# Reading a nanobody interface with RanBP2

A helical arginine, able to offer both a positive charge and a long aliphatic stem, stood out among the mixed polar and hydrophobic residues of this site. The target was a bacterial sequence annotated as E3 SUMO-protein ligase RanBP2, possibly a single domain, and the binder was a 121-residue nanobody.

Target sequence: MSAEARIEALNKMMAAHPDDPRPRFGLALEYEKAERWEDAAQTLRDYLARADDEGNAWGRLGVALRHLGRHEEAADAYRRGIEAATRHGHPTMAGEFEDILDDF

Starting nanobody: EVQLVESGGGLVQPGGSLRLSCAASGFTFSYYYMYWVRQAPGKGLEWVSEIEAVLGEKKYPDSVKGRFTISRDNAKNTLYLQMNSLRPEDTAVYYCAKETFSGGSIEFDYRGQGTLVTVSS

Structure prediction before any mutation:
């Protein structure tokens, strides 16, 4: 299946199942693979507005924002990732975000 | 904490079959691409299967395509690898893996201890 075909299928799933957060997460992954960082960041923000993420999507948003040169927004995403990872019992993930922030 | 626990390995004759399982915990399993990788004695890691989280698209390298089938049961947080028509070159320790967020490279984080598959007469 081509990248365009996967993106189209995920958009159809979003329309058919608006309360399911998974198609948005899948769409963000497709944009990451295509290095479409603006689309990835927007899709991740939409996903994060609708889901109680365990921290992974915050980290991915941070990466996308760094590629876009939006470093303060990236730092904020990583801080939000620490809060989410801690709330969900993921101390290793929280530590990874702290290490990333130390380089800011 | 993310945990991945592989099982189902064993000794099998060439042409035989095995089904591997991976019990996952500590993350929202249904959201993530999942992978099987293997490491033969004295060799590096080889990717052998991928399953997409939402669309369920499955991918395999030519070395196992047509013989191996990846699947998942999101209700049981379990990943499977059905291995048919096994060959001596399939002998390896098999690991399940979760996709990492680190910068778009396929880095396999949170590997368990693996499960040994030995294909020998």
């Amino acid at each position: 299946m081509s990248a365009e075909a996967r993106i189209e299928a995920l958009n159809k799933m979003m329309a058919a199942h608006p309360d399911d957060p998974r198609p948005r997460f899948g769409l963000a992954l497709e944009y990451e693979k295509a290095e479409r960082w603006e689309d990835a960041a927007q899709t991740l923000r939409d996903y994060l507005a609708r889901a109680d993420d365990e921290g992974n999507a915050w980290g991915r948003l941070g990466v996308a924002l760094r590629h876009l040169g939006r470093h303060e927004e990236a730092a904020d995403a990583y801080r939000r990732g620490i809060e989410a990872a801690t709330r969900h019992g993921h101390p290793t993930m929280a530590g990874e975000f702290e290490d990333i922030l130390d380089d800011f | 904490e993310v945990q991945l626990v592989e099982s189902g390995g064993g000794l099998v004759q060439p042409g035989g079959s095995l089904r591997l399982s991976c019990a996952a915990s500590g993350f929202t399993f249904s959201y993530y691409y999942m992978y099987w990788v293997r490491q033969a004695p004295g060799k590096g890691l080889e990717w052998v299967s991928e399953i997409e989280a939402v669309l369920g698209e499955k991918k395999y390298p030519d070395s196992v395509k047509g013989r191996f089938t990846i699947s998942r049961d999101n209700a049981k947080n379990t990943l499977y690898l059905q291995m048919n028509s096994l060959r001596p070159e399939d002998t390896a320790v098999y690991y399940c893996a979760k996709e990492t967020f680190s910068g778009g490279s396929i880095e396999f984080d949170y590997r368990g201890q693996g499960t040994l598959v030995t294909v020998s007469s």

That arginine was target R60. Numbering runs sequentially along each chain, without an antibody scheme. All structures and shifts in binding were computed, and none was checked by experiment. Each mutant was compared with the parent sequence, meaning the best design up to that point.

## 1. L55T

L55T, in CDR2, was expected to make little difference to binding and was not kept. Neither the starting nanobody nor this mutant could be placed reliably on the target, so the smaller, more polar side chain had no contacts to interpret.

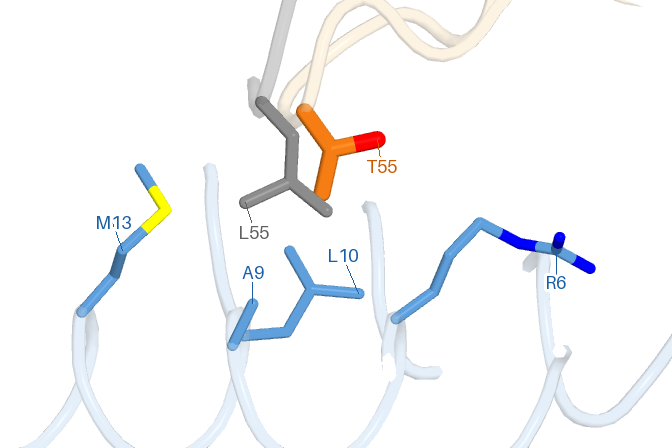
L55T near target R6, A9, L10 and M13, with the old side chain in gray, the new one in orange and target residues in blue. These views use one predicted model apiece and draw its polar contacts as dashes; only those that persist from model to model count as bonds in the text.

## 2. G26R and V54E

Pairing G26R in CDR1 with V54E in CDR2 was expected to hurt. Both mutations introduced charge, but the binding geometry remained uncertain and neither could be blamed individually.

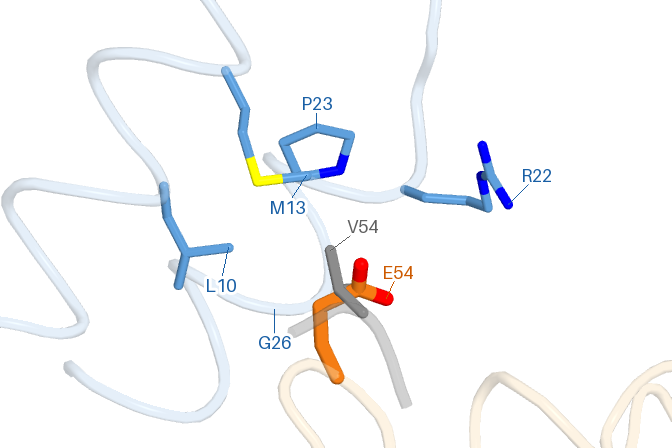
V54E, with target L10, M13, R22, P23 and G26.

## 3. F101E

The CDR3 mutation F101E left predicted binding about where it was, and phenylalanine stayed. Trading an aromatic ring for a carboxylate is drastic, but a tie between two designs without a dependable pose said little about the position.

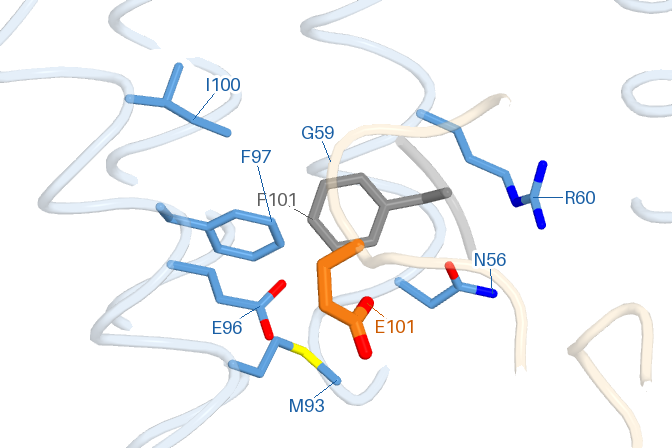
F101E among target N56, G59, R60, M93, E96, F97 and I100.

## 4. E99A

E99A, also in CDR3, was expected to hurt, so the glutamate was retained. Its charge or length seemed useful, although the models at this stage were too uncertain to identify a partner.

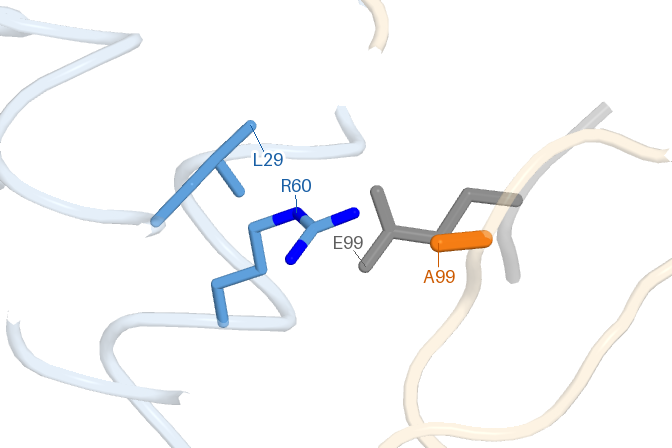
E99A beside target L29 and R60.

## 5. V54D

On its own, V54D in CDR2 was expected to hurt and was set aside. Again there were no trustworthy contacts, but this single mutation suggested that an acid suited binder position 54 less well than valine.

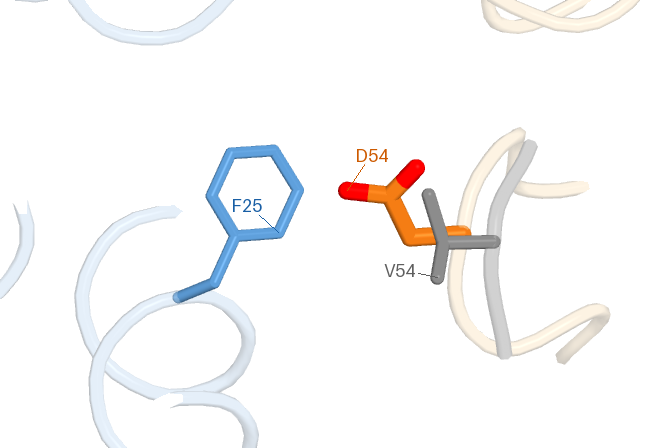
V54D near target F25, with the old binder superimposed on the new pose.

## 6. S30W and L55I

Together, S30W in CDR1 and L55I in CDR2 were expected to help, and this mutant became the parent sequence. The nanobody now adopted a well-defined pose, with its W30 against target R22 and F25 and its I55 against target R6 and L10.

An indole offers far more surface than serine to an aromatic ring and an arginine, while isoleucine suits a leucine and an arginine stem. Either mutation, or both, could have produced the gain.

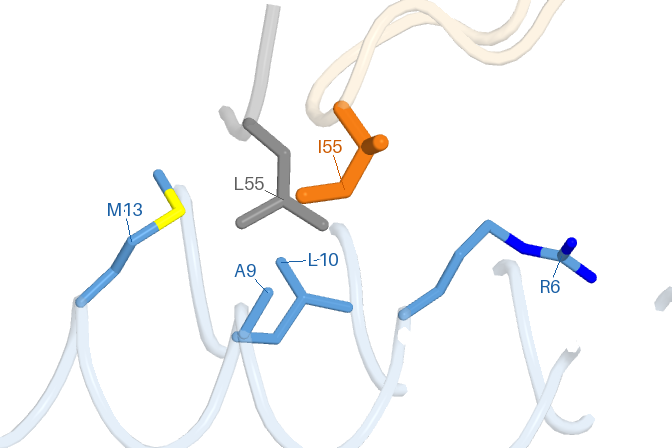
L55I, with target R6, A9, L10 and M13.

## 7. Y31D

Y31D in CDR1 was expected to help and was carried forward. The tyrosine had rested on target F25, E54 and N56, hydrogen bonding to D53 and the E54 backbone, while its own backbone bonded to target R60. Aspartate kept the F25 and N56 packing and replaced those bonds with side-chain and backbone bonds to N56.

This closer engagement of N56 plausibly outweighed placing an acid near target D53. Elsewhere, binder Y32 gained contact with target M93, and binder D109 came near the like-charged target E96.

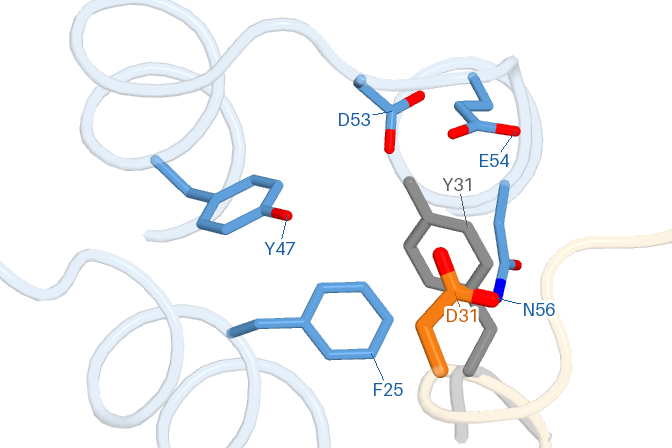
Y31D among target F25, Y47, D53, E54 and N56.

## 8. A53R and F101L

The combination of A53R in CDR2 and F101L in CDR3 was expected to hurt badly and was dropped. In the parent sequence, binder A53 only grazed target L29, whereas F101 lay against target N56, G59, R60, V63 and F97, its backbone bonded to E96.

The mutant no longer had a reliable pose. Crowding by arginine and loss of aromatic packing were both plausible causes, which this pair could not separate.

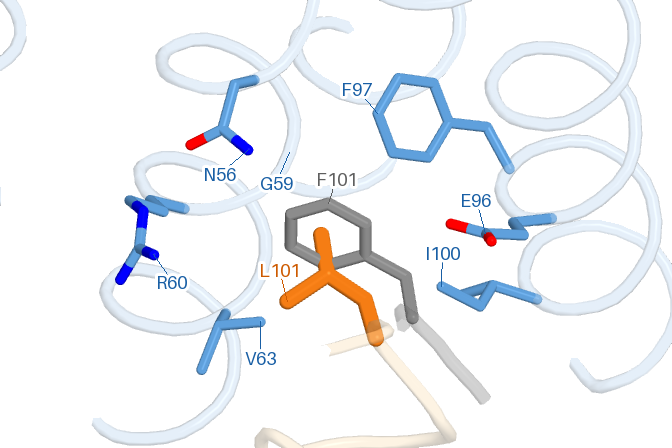
F101L from the double mutant, with target N56, G59, R60, V63, E96, F97 and I100.

## 9. Y32E

Y32E in CDR1 was expected to help greatly, giving a new parent sequence. Tyrosine had packed against target N56 and M93, but glutamate hardly reached either, and binder T28 also lost its packing against target E54.

These diminished contacts did not explain so large a gain. One possibility was that the bulky ring had hindered the seating of the loop.

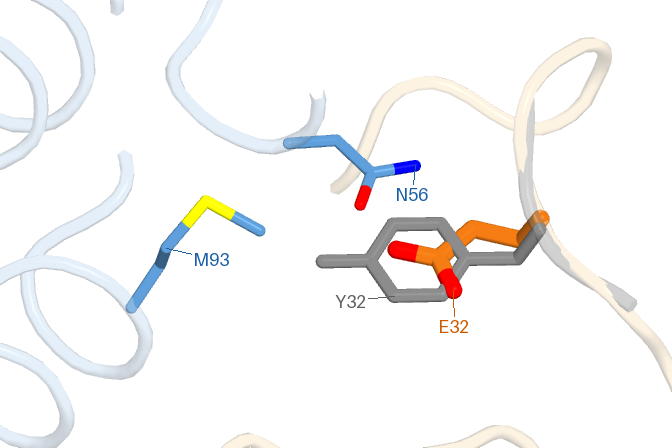
Y32E beside target N56 and M93.

## 10. E52N

E52N in CDR2 was expected neither to help nor to hurt, and glutamate remained. Binder E52 had packed against target K33 and formed a salt bridge with it, while lying close to the acidic target E30. Asparagine merely brushed E30, so losing an attraction and a repulsion together may have evened out.

Binder T28, Y33 and I106 picked up packing against target E54, K33 and R60, respectively, with no net predicted benefit.

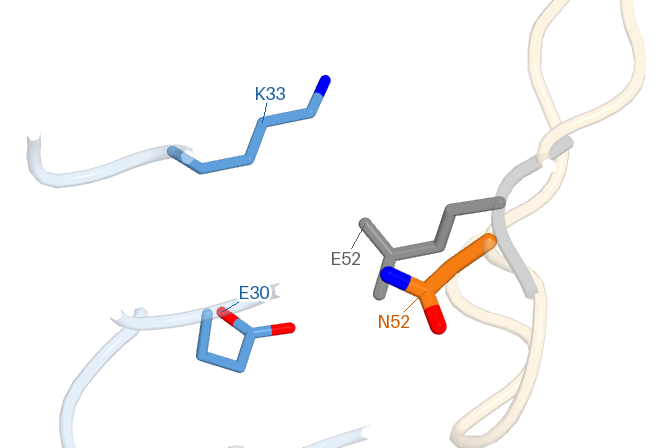
E52N, with target E30 and K33.

## 11. V54I

Conservative as it was, V54I in CDR2 was expected to hurt and was not adopted. Valine had sat against target G26. Isoleucine also reached target R22 and F25, but binder W30 lost its own contact with F25.

The extra carbon may have competed with the tryptophan for space. Taken with V54D, this suggested a preference for a compact, nonpolar side chain.

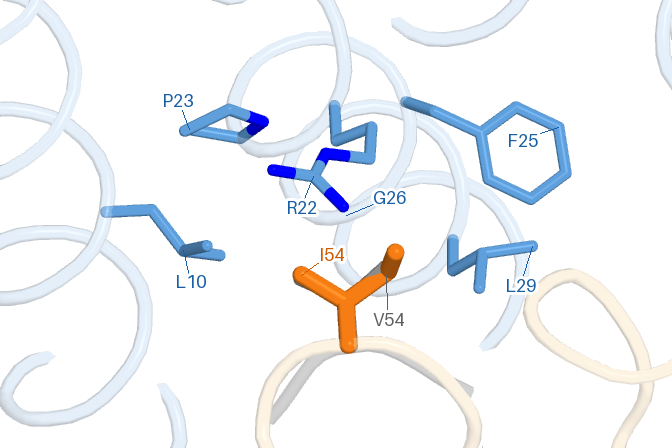
V54I among target L10, R22, P23, F25, G26 and L29.

## 12. D31G

Removing the CDR1 side chain with D31G was expected to hurt, so aspartate stayed. Glycine preserved the backbone hydrogen bond to target N56 but lost the side-chain bond and the packing against F25 and N56.

The mutant shed the like-charge pairings with target D53 and E96, and binder I106 gained contact with target R60 and V63, yet this did not compensate. Aspartate therefore seemed to contribute something beyond being smaller than tyrosine.

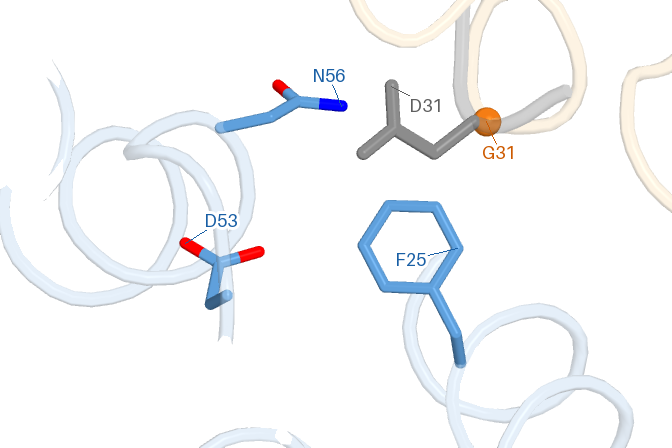
D31G near target F25, D53 and N56.

## 13. F101L

Made alone, F101L in CDR3 was expected to hurt and was discarded. Leucine still touched target G59 and R60 but gave up N56, V63 and F97, along with the backbone hydrogen bond to E96. It was probably too small to span the surface that the ring had covered.

New contacts from binder Y110 to target T92 and E96, including a hydrogen bond to the latter, did not make up the loss. Nor did separating binder D109 from E96. The earlier tolerance of F101E may have reflected a parent sequence with no settled interface to lose.

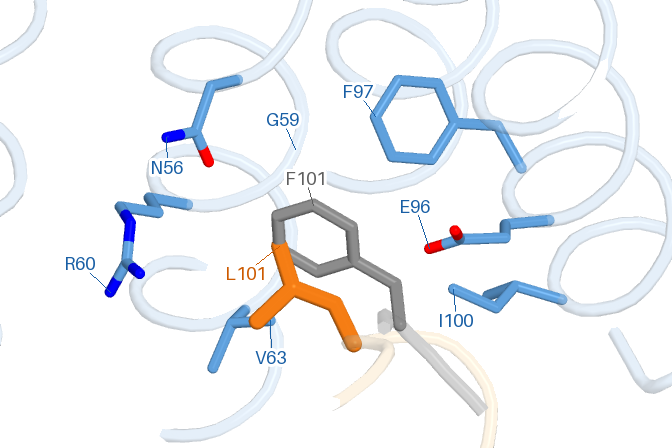
F101L alone, with target N56, G59, R60, V63, E96, F97 and I100.

## 14. G26V

G26V in the binder's CDR1 was expected to hurt severely, and glycine was kept. Its backbone had hydrogen bonded to H90 in a target loop, whereas valine made only glancing contact with target G89 and H90. Binder D109 again moved away from target E96.

Glycine permits backbone angles that valine resists, so the bond may have depended on that freedom. The poor showing of the mutant containing G26R fitted this reading without proving it.

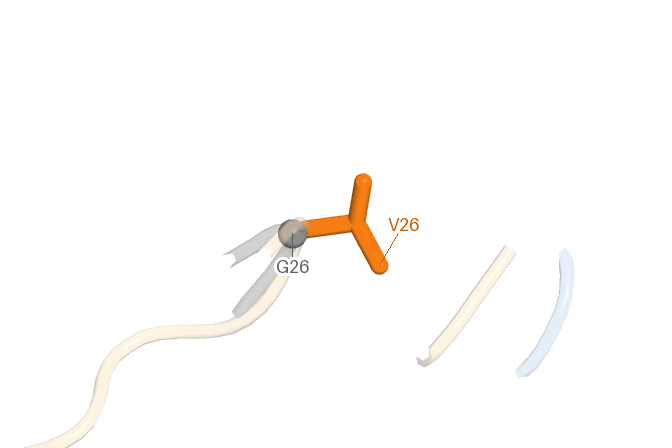
G26V in the binder, with no target residue near enough to be drawn.

## 15. E32Q

No appreciable change was expected from E32Q in CDR1, and the parent sequence stood. Both side chains only skimmed target N56 and M93. Binder T28 gained packing against target E54, and binder I106 against R60 and V63, while binder E52 lost its salt bridge to target K33.

Since the neutral amide did about as well as the acid, the benefit of Y32E probably owed more to removing tyrosine than to adding charge.

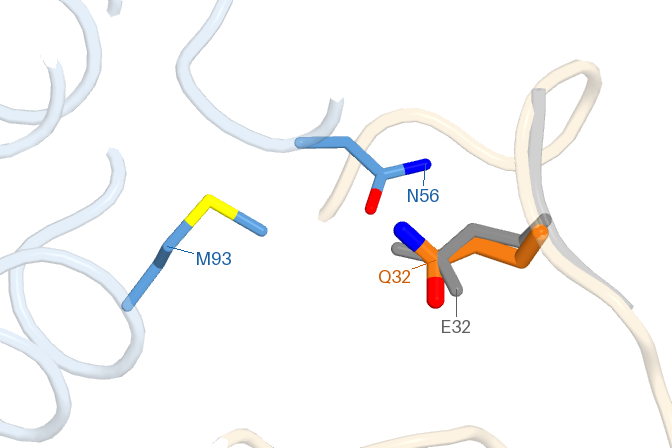
E32Q beside target N56 and M93.

## 16. Y33N

Y33N in CDR1 was expected to help and was kept. Tyrosine had leaned on target L29 and R60, which asparagine scarcely touched, and binder I106 now settled against target R60 and V63.

A smaller residue may have left CDR3 more room around the arginine. However, the same I106 contacts had appeared with D31G and E32Q without an overall gain, so they were at most a partial explanation.

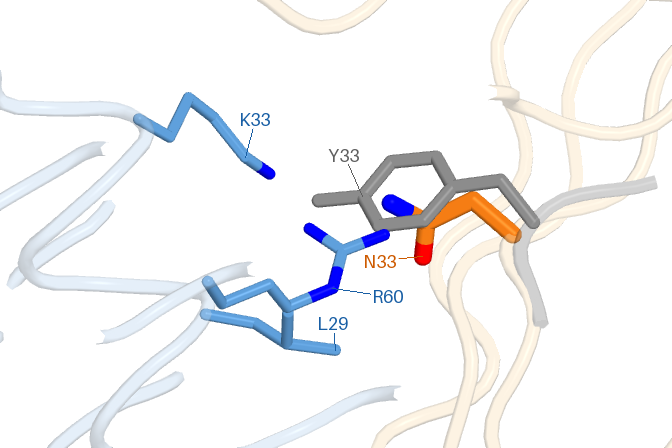
Y33N, with target L29, K33 and R60.

## The resulting design

The best design carried S30W, Y31D, Y32E, Y33N and L55I. It had a confidently modelled interface and was predicted to bind far better than the start.

Final nanobody: EVQLVESGGGLVQPGGSLRLSCAASGFTFWDENMYWVRQAPGKGLEWVSEIEAVIGEKKYPDSVKGRFTISRDNAKNTLYLQMNSLRPEDTAVYYCAKETFSGGSIEFDYRGQGTLVTVSS

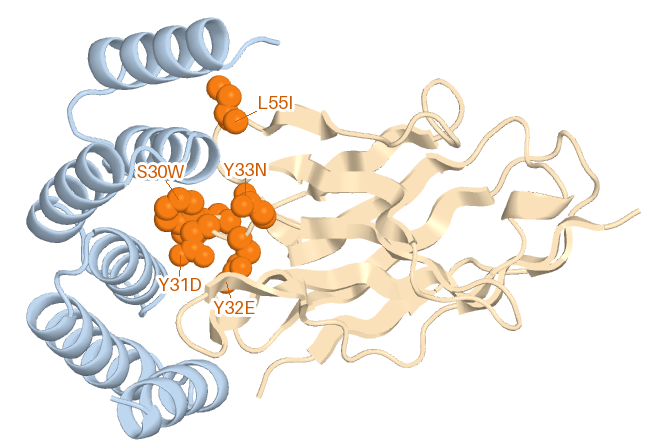
The whole final complex, with the target in pale blue, the binder in pale orange and side chains that differ from the start as orange spheres.

## What this target wanted from a binder

The predictions favored two aromatic anchors: binder W30 against target R22, F25 and Y47, and binder F101 across target G59, R60, V63 and F97. Aliphatic side chains supported them, with V54 over target R22 and G26, I55 on target R6 and L10, and I106 on target R60 and V63. The separate contributions of W30 and I55 remained unresolved.

Among the binder's polar positions, the models preferred D31 for hydrogen bonding to target N56, and E99, whose final salt bridge to target R60 offered a reason for the cost of E99A. They also favored glycine at binder position 26 and smaller polar residues at 32 and 33. Charge appeared optional at 32 and 52.

The choices to avoid in the binder, by these predictions, were tyrosines at 31 through 33, valine at 26, aspartate or extra bulk at 54, leucine at 101, and stripping the side chains from D31 or E99.